Scientist: The target is a cystatin domain-containing protein from gars (Lepisosteidae), and the binder is a nanobody.

Target sequence: APEPISTSDPGARHAADFAMQVHNELSKNEYAFRIIRIESASFEMFPPSRVEYFLTAEVGRTVCRNEQGLNPSGCALQSGADAKTVVCRFVVLAVPNSSVPSHLLEDQCQ

Starting nanobody: QVQLQESGGGLVQPGGSLRLSCAASGTISDFRVLGWYRQAPGKERELVASISRYGIIFYAESVEGRFTISRDNVKNTLYLQMNSLKPEDTAMYYCRDYTTGSWGQGTQVTVSS

Computed backbone of the complex, before any changes:
């Protein structure tokens, strides 16, 4: 079973950012979403080096249009009457501290 | 609660084919993500293939080009078509539901001459 880890864990943070990028690339949303906060993180090891991260994150719609290759971390959140936030669950396969590409195994938002 | 039942394993010669099935009971949902894992004797369990709700497919390098994952949402069944089997593919094969973290009981695949 997955074990809890700090939501500040660098691996968990990197996995969440990766998942957000892939989510935006695959979605048909007009505006890109970005991570507001990671609500919970857990992981499961698959030795020698693979990790599956299970993440729950609050994400928000930004003012940036959802374009291929966009990095939403620099985009301001929409606010006021236009504010939209949702909670997403992500499962990410990763090899921490490595250039090996991660894979998004699950993407489930409100 | 989701229950998973694998089938389709067996003994096959190198170069042969098998088709594994994983029947999921409980719910029919586009949100269900299932993955195939395997565990050879003396080795750790490893992810072989998975398919996400958006249709994102992952294959381990050792099986890419030889295995094909697919799913039938009407039957709530996940499949793994295994072609060009090698002795190194010998393992117990498990499916997994990522929503619950549940494992199936496994089906044995043995590739030997």
């Amino acid at each position: 079973a997955p074990e809890p880890i700090s939501t500040s864990d660098p691996g968990a943070r990197h996995a969440a950012d990766f998942a957000m990028q892939v989510h935006n690339e695959l979605s048909k949303n007009e505006y890109a979403f970005r991570i507001i906060r990671i609500e919970s993180a857990s992981f499961e090891m698959f030795p020698p080096s693979r990790v599956e991260y299970f993440l729950t994150a609050e994400v928000g719609r930004t003012v940036c249009r959802n374009e291929q290759g966009l990095n939403p971390s620099g985009c301001a959140l929409q606010s006021g009457a236009d504010a939209k936030t949702v909670v997403c669950r992500f499962v990410v396969l990763a090899v921490p501290n490595s250039s090996v590409p991660s894979h998004l195994l699950e993407d489930q938002c409100q | 609660q989701v229950q998973l039942q694998e089938s389709g394993g067996g003994l096959v010669q190198p170069g042969g084919s098998l088709r594994l099935s994983c029947a999921a009971s409980g719910t029919i949902s586009d949100f269900r993500v299932l993955g195939w894992y395997r565990q050879a004797p003396g080795k750790e369990r490893e992810l072989v293939a998975s398919i996400s709700r958006y249709g994102i497919i992952f294959y381990a390098e050792s099986v890419e080009g030889r295995f094909t994952i697919s799913r039938d949402n009407v039957k709530n069944t996940l499949y793994l078509q295994m072609n060009s089997l090698k002795p190194e593919d010998t393992a117990m094969y498990y499916c997994r539901d990522y929503t619950t973290g549940s494992w199936g009981q496994g089906t044995q695949v043995t590739v030997s001459s």

Where do they meet?

Colleague: Mostly on the target's strands, which mix hydrophobic and charged side chains, beside a helix. All structures and outcomes here are computed, and none has been measured. Numbering is sequential along each chain, not by an antibody scheme.

Scientist: Each replacement is in the nanobody and is compared with the template, the best design so far. What does Arg96 to Ala do?

Colleague: Predicted binding is reduced. This CDR3 arginine forms salt bridges with the target's Glu44 and Glu52. Alanine has neither the reach nor the charge for them, and the variant cannot be placed reliably on the target.

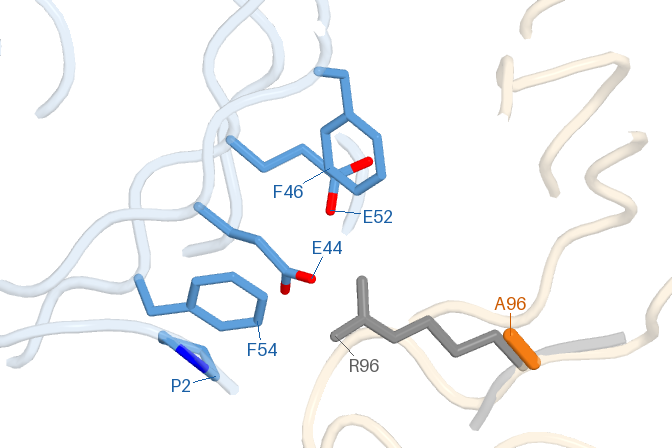
Arg96 to Ala near target Glu44 and Glu52, with the old side chain gray, the new one orange and target residues blue. Throughout, dashed lines are the polar contacts of just the one model drawn; some don't hold up in repeat predictions, and the text doesn't count them.

Scientist: And Arg53 to His, in CDR2?

Colleague: It is a poorer predicted binder. Arg53 lies against target Asp107 and hydrogen-bonds to its backbone. The shorter histidine may not reach, though its placement is uncertain.

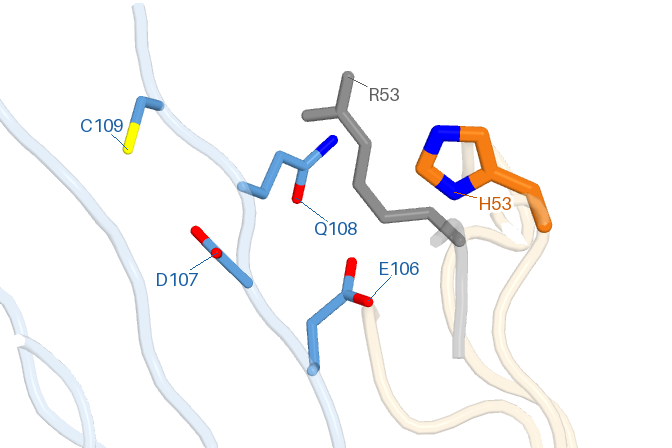
Arg53 to His, beside target Asp107 and Gln108.

Scientist: What about Thr99 to Asp, in CDR3?

Colleague: That comes out far behind in the prediction. Thr99 only grazes target Arg89 and Gln108. No dependable pose emerges, but a negative charge might be repelled by the target's nearby Glu106.

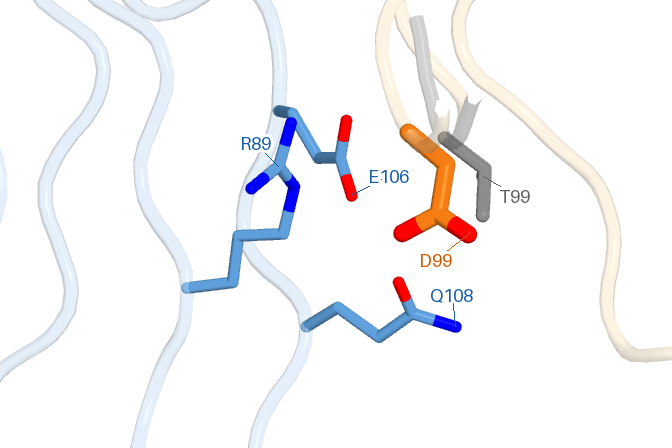
Thr99 to Asp, with target Arg89, Glu106 and Gln108.

Scientist: Phe58 to Thr?

Colleague: It is predicted to weaken binding. This CDR2 ring rests on target Leu93 and His103, a surface that a small, polar threonine probably cannot cover. The variant's own contacts are unresolved.

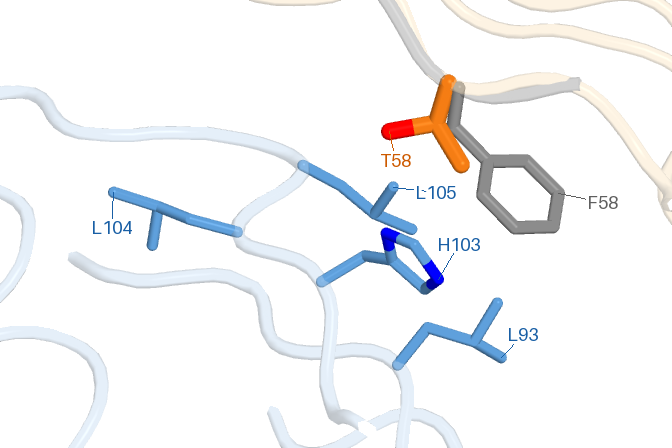
Phe58 to Thr, near target Leu93 and His103.

Scientist: How does Ser50 to Leu fare?

Colleague: Predicted binding is reduced. Ser50, in CDR2, just brushes target Leu105. Leucine might seem a natural partner, but the pose becomes uncertain, perhaps for lack of room.

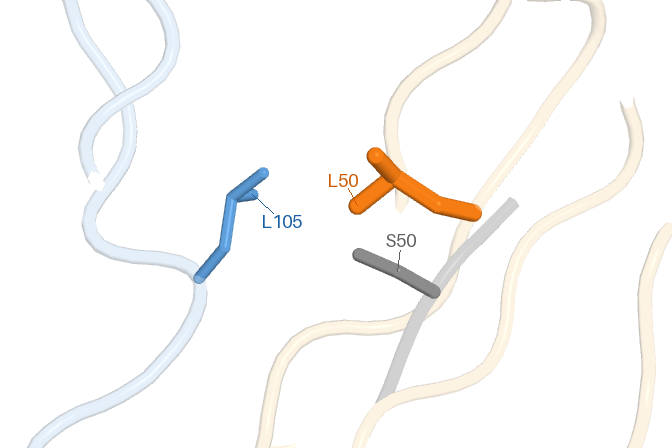
Ser50 to Leu, beside target Leu105.

Scientist: And Phe58 to Met?

Colleague: It comes out behind in the prediction, without a trustworthy pose. Methionine is hydrophobic but flexible, so together with threonine it suggests that target Leu93 and His103 prefer a flat ring.

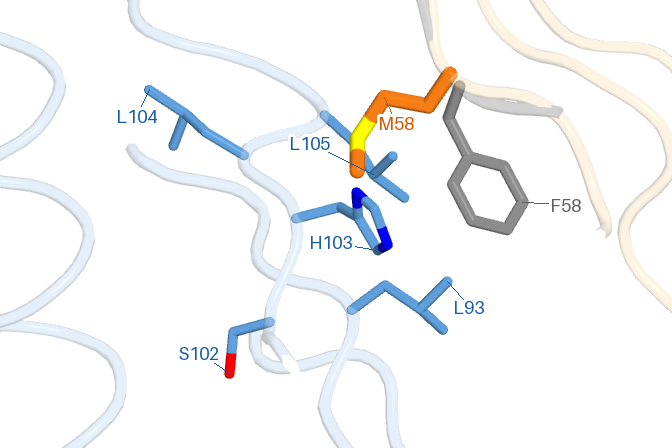
Phe58 to Met, with target Leu93 and His103.

Scientist: What happens with Arg96 to Tyr?

Colleague: It is predicted to impair binding. Tyrosine offers bulk and a hydroxyl, but cannot form salt bridges with target Glu44 and Glu52. Charge seems to matter, although the new geometry is unclear.

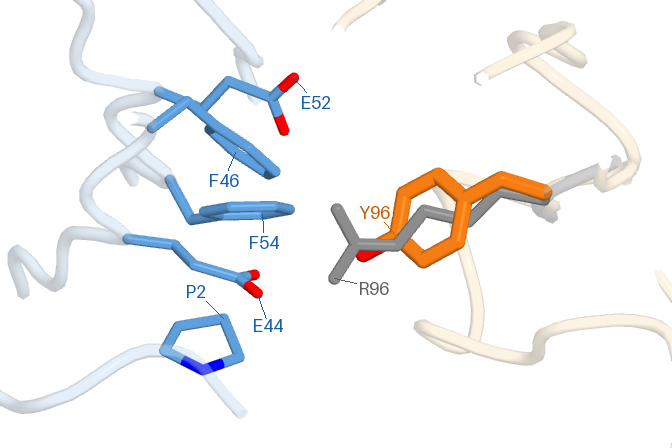
Arg96 to Tyr, near target Glu44, Phe46 and Glu52.

Scientist: Thr99 to Leu?

Colleague: This is a poorer predicted binder, with no settled placement. Leucine removes the hydroxyl and puts hydrocarbon beside target Arg89 and Gln108, probably a poor match for those polar neighbors.

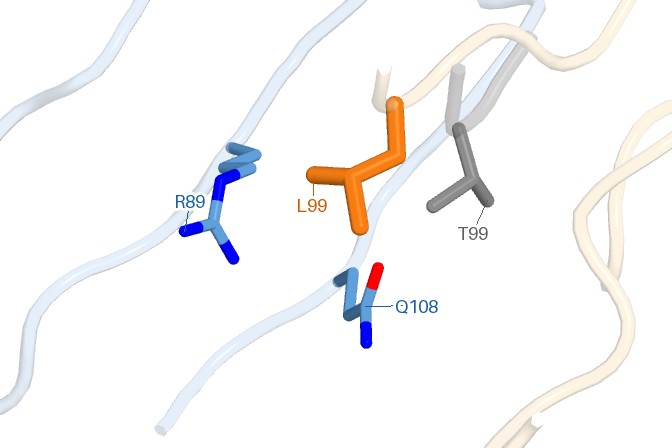
Thr99 to Leu, beside target Arg89 and Gln108.

Scientist: What about Ser52 to Tyr, in CDR2?

Colleague: Predicted binding is reduced. The serine makes only glancing contact with target Leu105. A large ring may crowd that spot, though there is no reliable pose to confirm it.

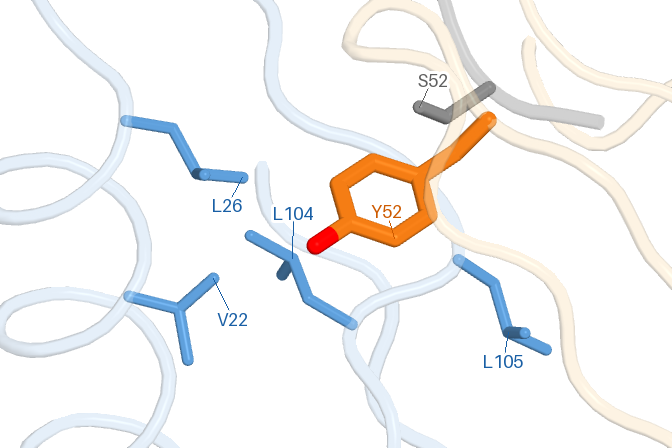
Ser52 to Tyr, with target Leu26, Leu104 and Leu105.

Scientist: And Thr99 to Met?

Colleague: It is predicted to weaken binding, and its contacts are uncertain. As with leucine, a nonpolar chain seems ill suited to target Arg89 and Gln108. The starting design is still the template.

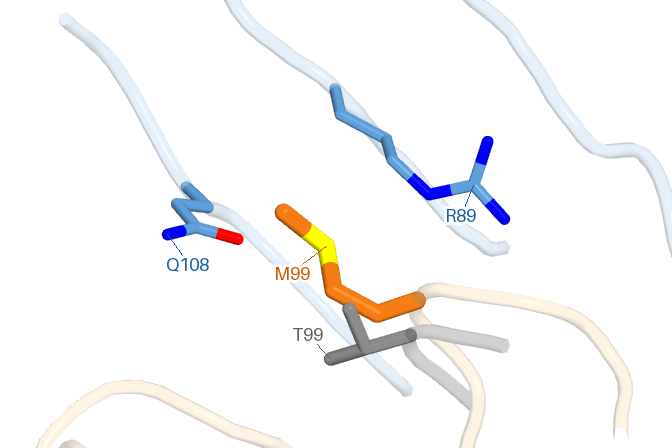
Thr99 to Met, near target Arg89 and Gln108.

Scientist: How does Tyr54 to His fare?

Colleague: Predicted binding is improved, and this becomes the template. The CDR2 tyrosine leans on target Leu26 and Asp107, whereas histidine hydrogen-bonds to Asp107, plausibly a better use of that acidic group. Elsewhere, nanobody Phe58 gains contact with target Leu105, while nanobody Arg53 loses its bond to the Asp107 backbone.

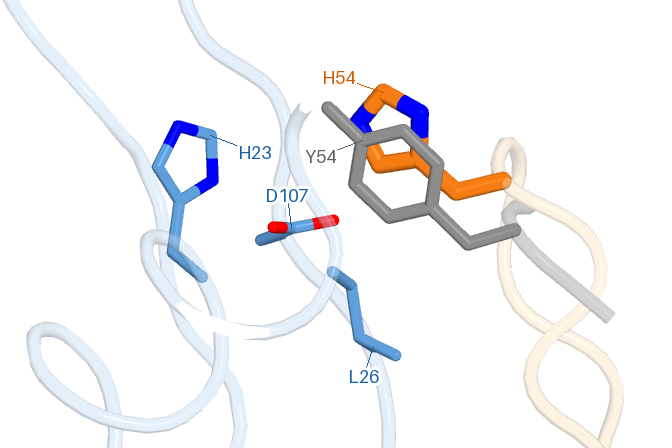
Tyr54 to His, with target His23, Leu26 and Asp107.

Scientist: On that template, what does Arg53 to Lys do?

Colleague: It comes out behind in the prediction. Arg53 now makes a backbone hydrogen bond to target Glu106 and lies against Glu106 and Gln108. Lysine keeps the charge but only skims Glu106, so charge alone appears insufficient here.

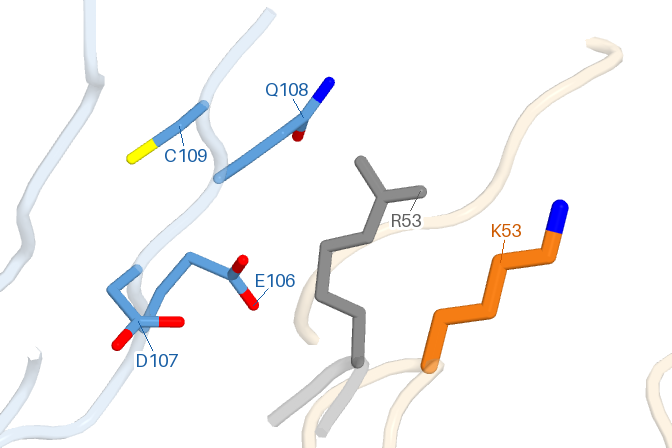
Arg53 to Lys, beside target Glu106 and Gln108.

Scientist: And Arg53 to Lys together with Arg96 to Gly?

Colleague: Predicted binding is greatly reduced, with no dependable pose. Glycine cannot keep the salt bridges to target Glu44 and Glu52. Since lysine alone costs less, that loss probably adds to the damage.

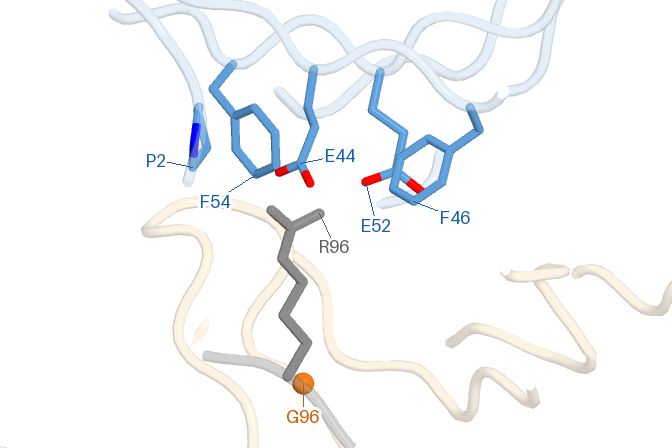
Arg96 to Gly, near target Glu44 and Glu52.

Scientist: What about Val33 to Gly, in CDR1?

Colleague: It is a better predicted binder, so Gly33 joins His54 in the template. Val33 touches target Glu106 in the starting design but has no consistent contact once His54 is present. Glycine makes a backbone hydrogen bond to Glu106, perhaps because removing the side chain lets the main chain approach. Nanobody Phe58 gives up its contact with target Leu105.

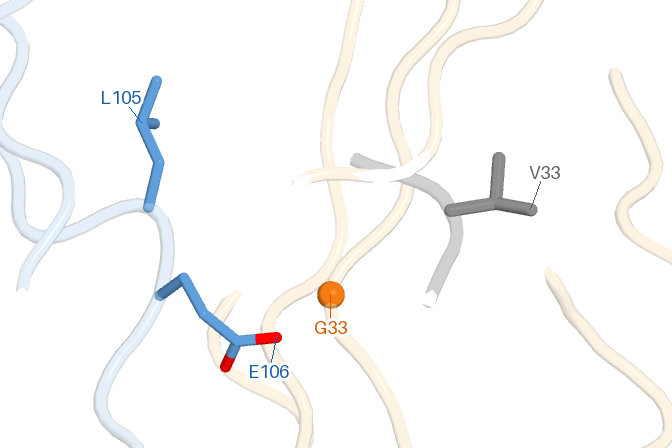
Val33 to Gly, with target Leu105 and Glu106.

Scientist: Arg96 to Asn?

Colleague: That falls far behind in the prediction and cannot be placed with confidence. Asparagine is polar but short and neutral, again suggesting that target Glu44 and Glu52 need a long, positive partner.

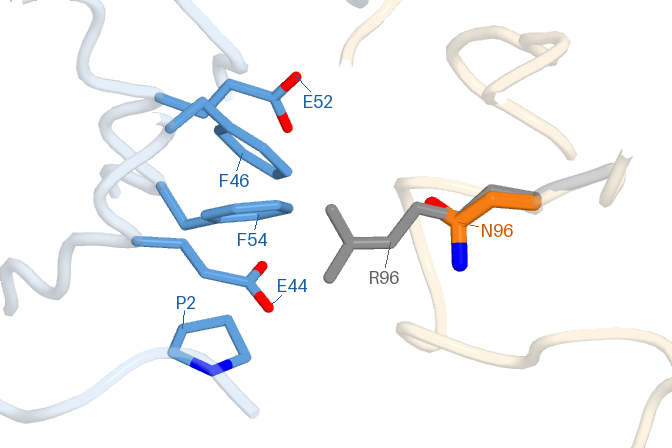
Arg96 to Asn, beside target Glu44 and Glu52.

Scientist: How about Thr99 to Gln?

Colleague: Predicted binding is essentially unchanged, so the template keeps threonine. Thr99 now has a backbone hydrogen bond to target Arg89. Glutamine retains it, and also touches and hydrogen-bonds to target Gln108. Nanobody Tyr98 gains a backbone bond to Arg89, but nanobody Arg53 loses contact with Gln108, so the changes may cancel.

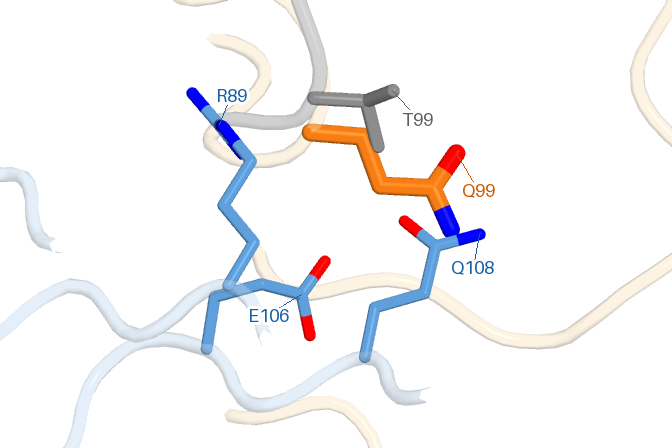
Thr99 to Gln, with target Arg89, Glu106 and Gln108.

Scientist: And Ser50 to Lys?

Colleague: It is predicted to impair binding severely. Where serine lightly meets target Leu105, lysine would bring both bulk and charge to a hydrophobic spot. With the pose unresolved, that explanation is tentative.

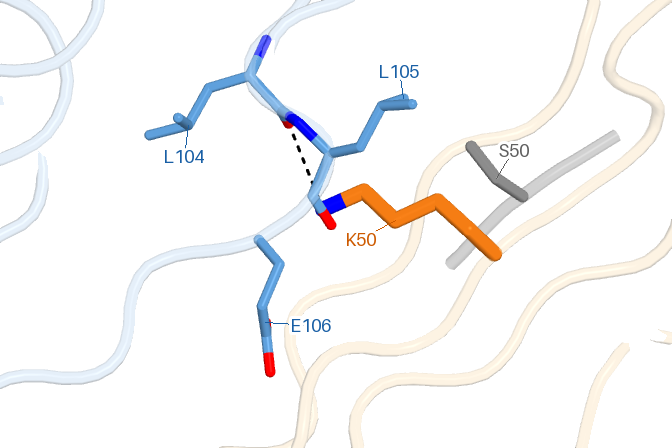
Ser50 to Lys, near target Leu104, Leu105 and Glu106.

Scientist: What about Ser52 to Tyr with Tyr98 to Asp?

Colleague: The variant is a much poorer predicted binder and sits differently on the target. Ser52 grazes target Leu104 and Leu105, while Tyr52 hydrogen-bonds to target Arg50 and Glu52 and rests on Leu93 and Leu105. In CDR3, Tyr98 covers target Val91, Leu105 and Glu106, while Asp98 meets target Phe46 and forms a salt bridge with Arg50. These new contacts apparently cannot make up for the old arrangement, though the aspartate's own effect is not isolated.

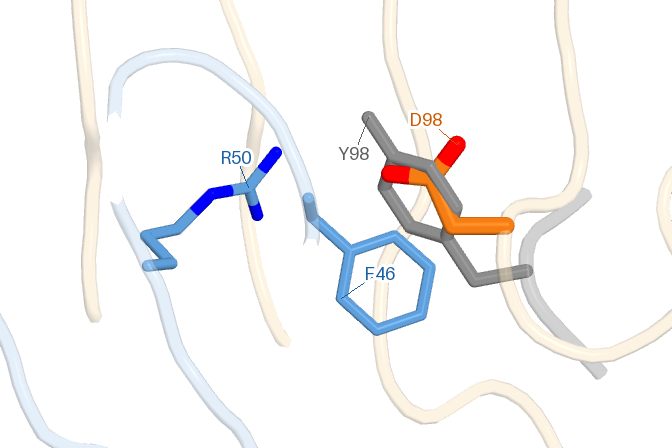
Tyr98 to Asp, with target Phe46 and Arg50.

Scientist: And Phe31 to Leu with Arg53 to Lys?

Colleague: Predicted binding is greatly improved, and both enter the template. In CDR1, Phe31 has no stable contact, whereas Leu31 makes a backbone hydrogen bond to target Gln108. Arg53 lies against target Glu106 and Gln108, while Lys53 rests on Asp107 and bonds to its backbone. Nanobody Tyr98 and Thr99 gain backbone bonds to target Arg89 and Glu106, respectively. The loops may be settling more closely against the strands. Lysine alone comes out behind on an earlier template and leucine never appears alone, so the credit belongs to the pair.

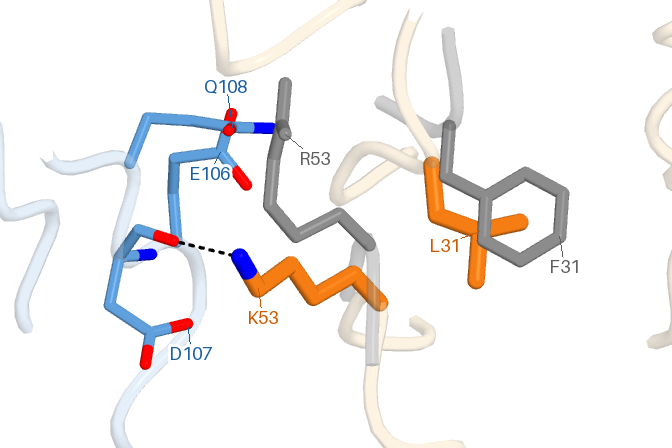
Phe31 to Leu and Arg53 to Lys, beside target Glu106, Asp107 and Gln108.

Scientist: Which design is best overall?

Colleague: The one carrying Leu31, Gly33, Lys53 and His54. It is a far better predicted binder than the start, with a confidently modelled interface.

Its sequence is: QVQLQESGGGLVQPGGSLRLSCAASGTISDLRGLGWYRQAPGKERELVASISKHGIIFYAESVEGRFTISRDNVKNTLYLQMNSLKPEDTAMYYCRDYTTGSWGQGTQVTVSS

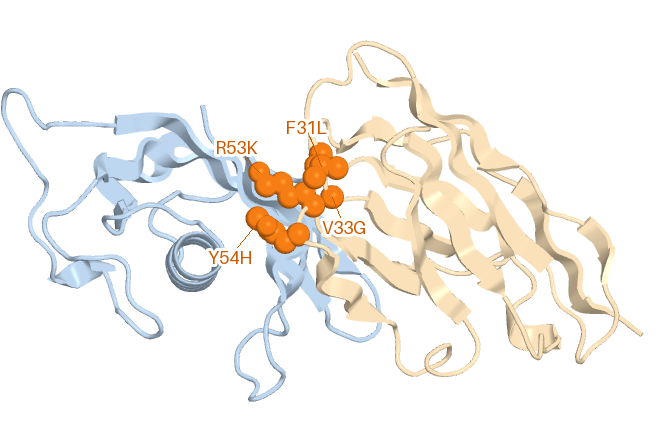
The whole final complex, with the target pale blue, the nanobody pale orange and side chains that differ from the start as orange spheres.

Scientist: So what does this target want from a binder?

Colleague: The predictions favor arginine at nanobody position 96, facing target Glu44 and Glu52, and aromatic rings at 58 and 98, over the target's Val91, Leu93 and Leu105 patch. The nanobody's framework Tyr37 and Trp103 also cover target Phe46, although neither is varied.

Along target Glu106 to Gln108, they favor hydrogen bonds, many through the backbone, with glycine at nanobody position 33, histidine at 54, and leucine at 31 paired with lysine at 53. Position 99 does best with neutral, polar threonine or glutamine, and 50 and 52 with their small serines. The changes to avoid are neutralizing 96, removing the ring at 58, adding bulk at 50 or 52, and making 99 acidic or hydrophobic.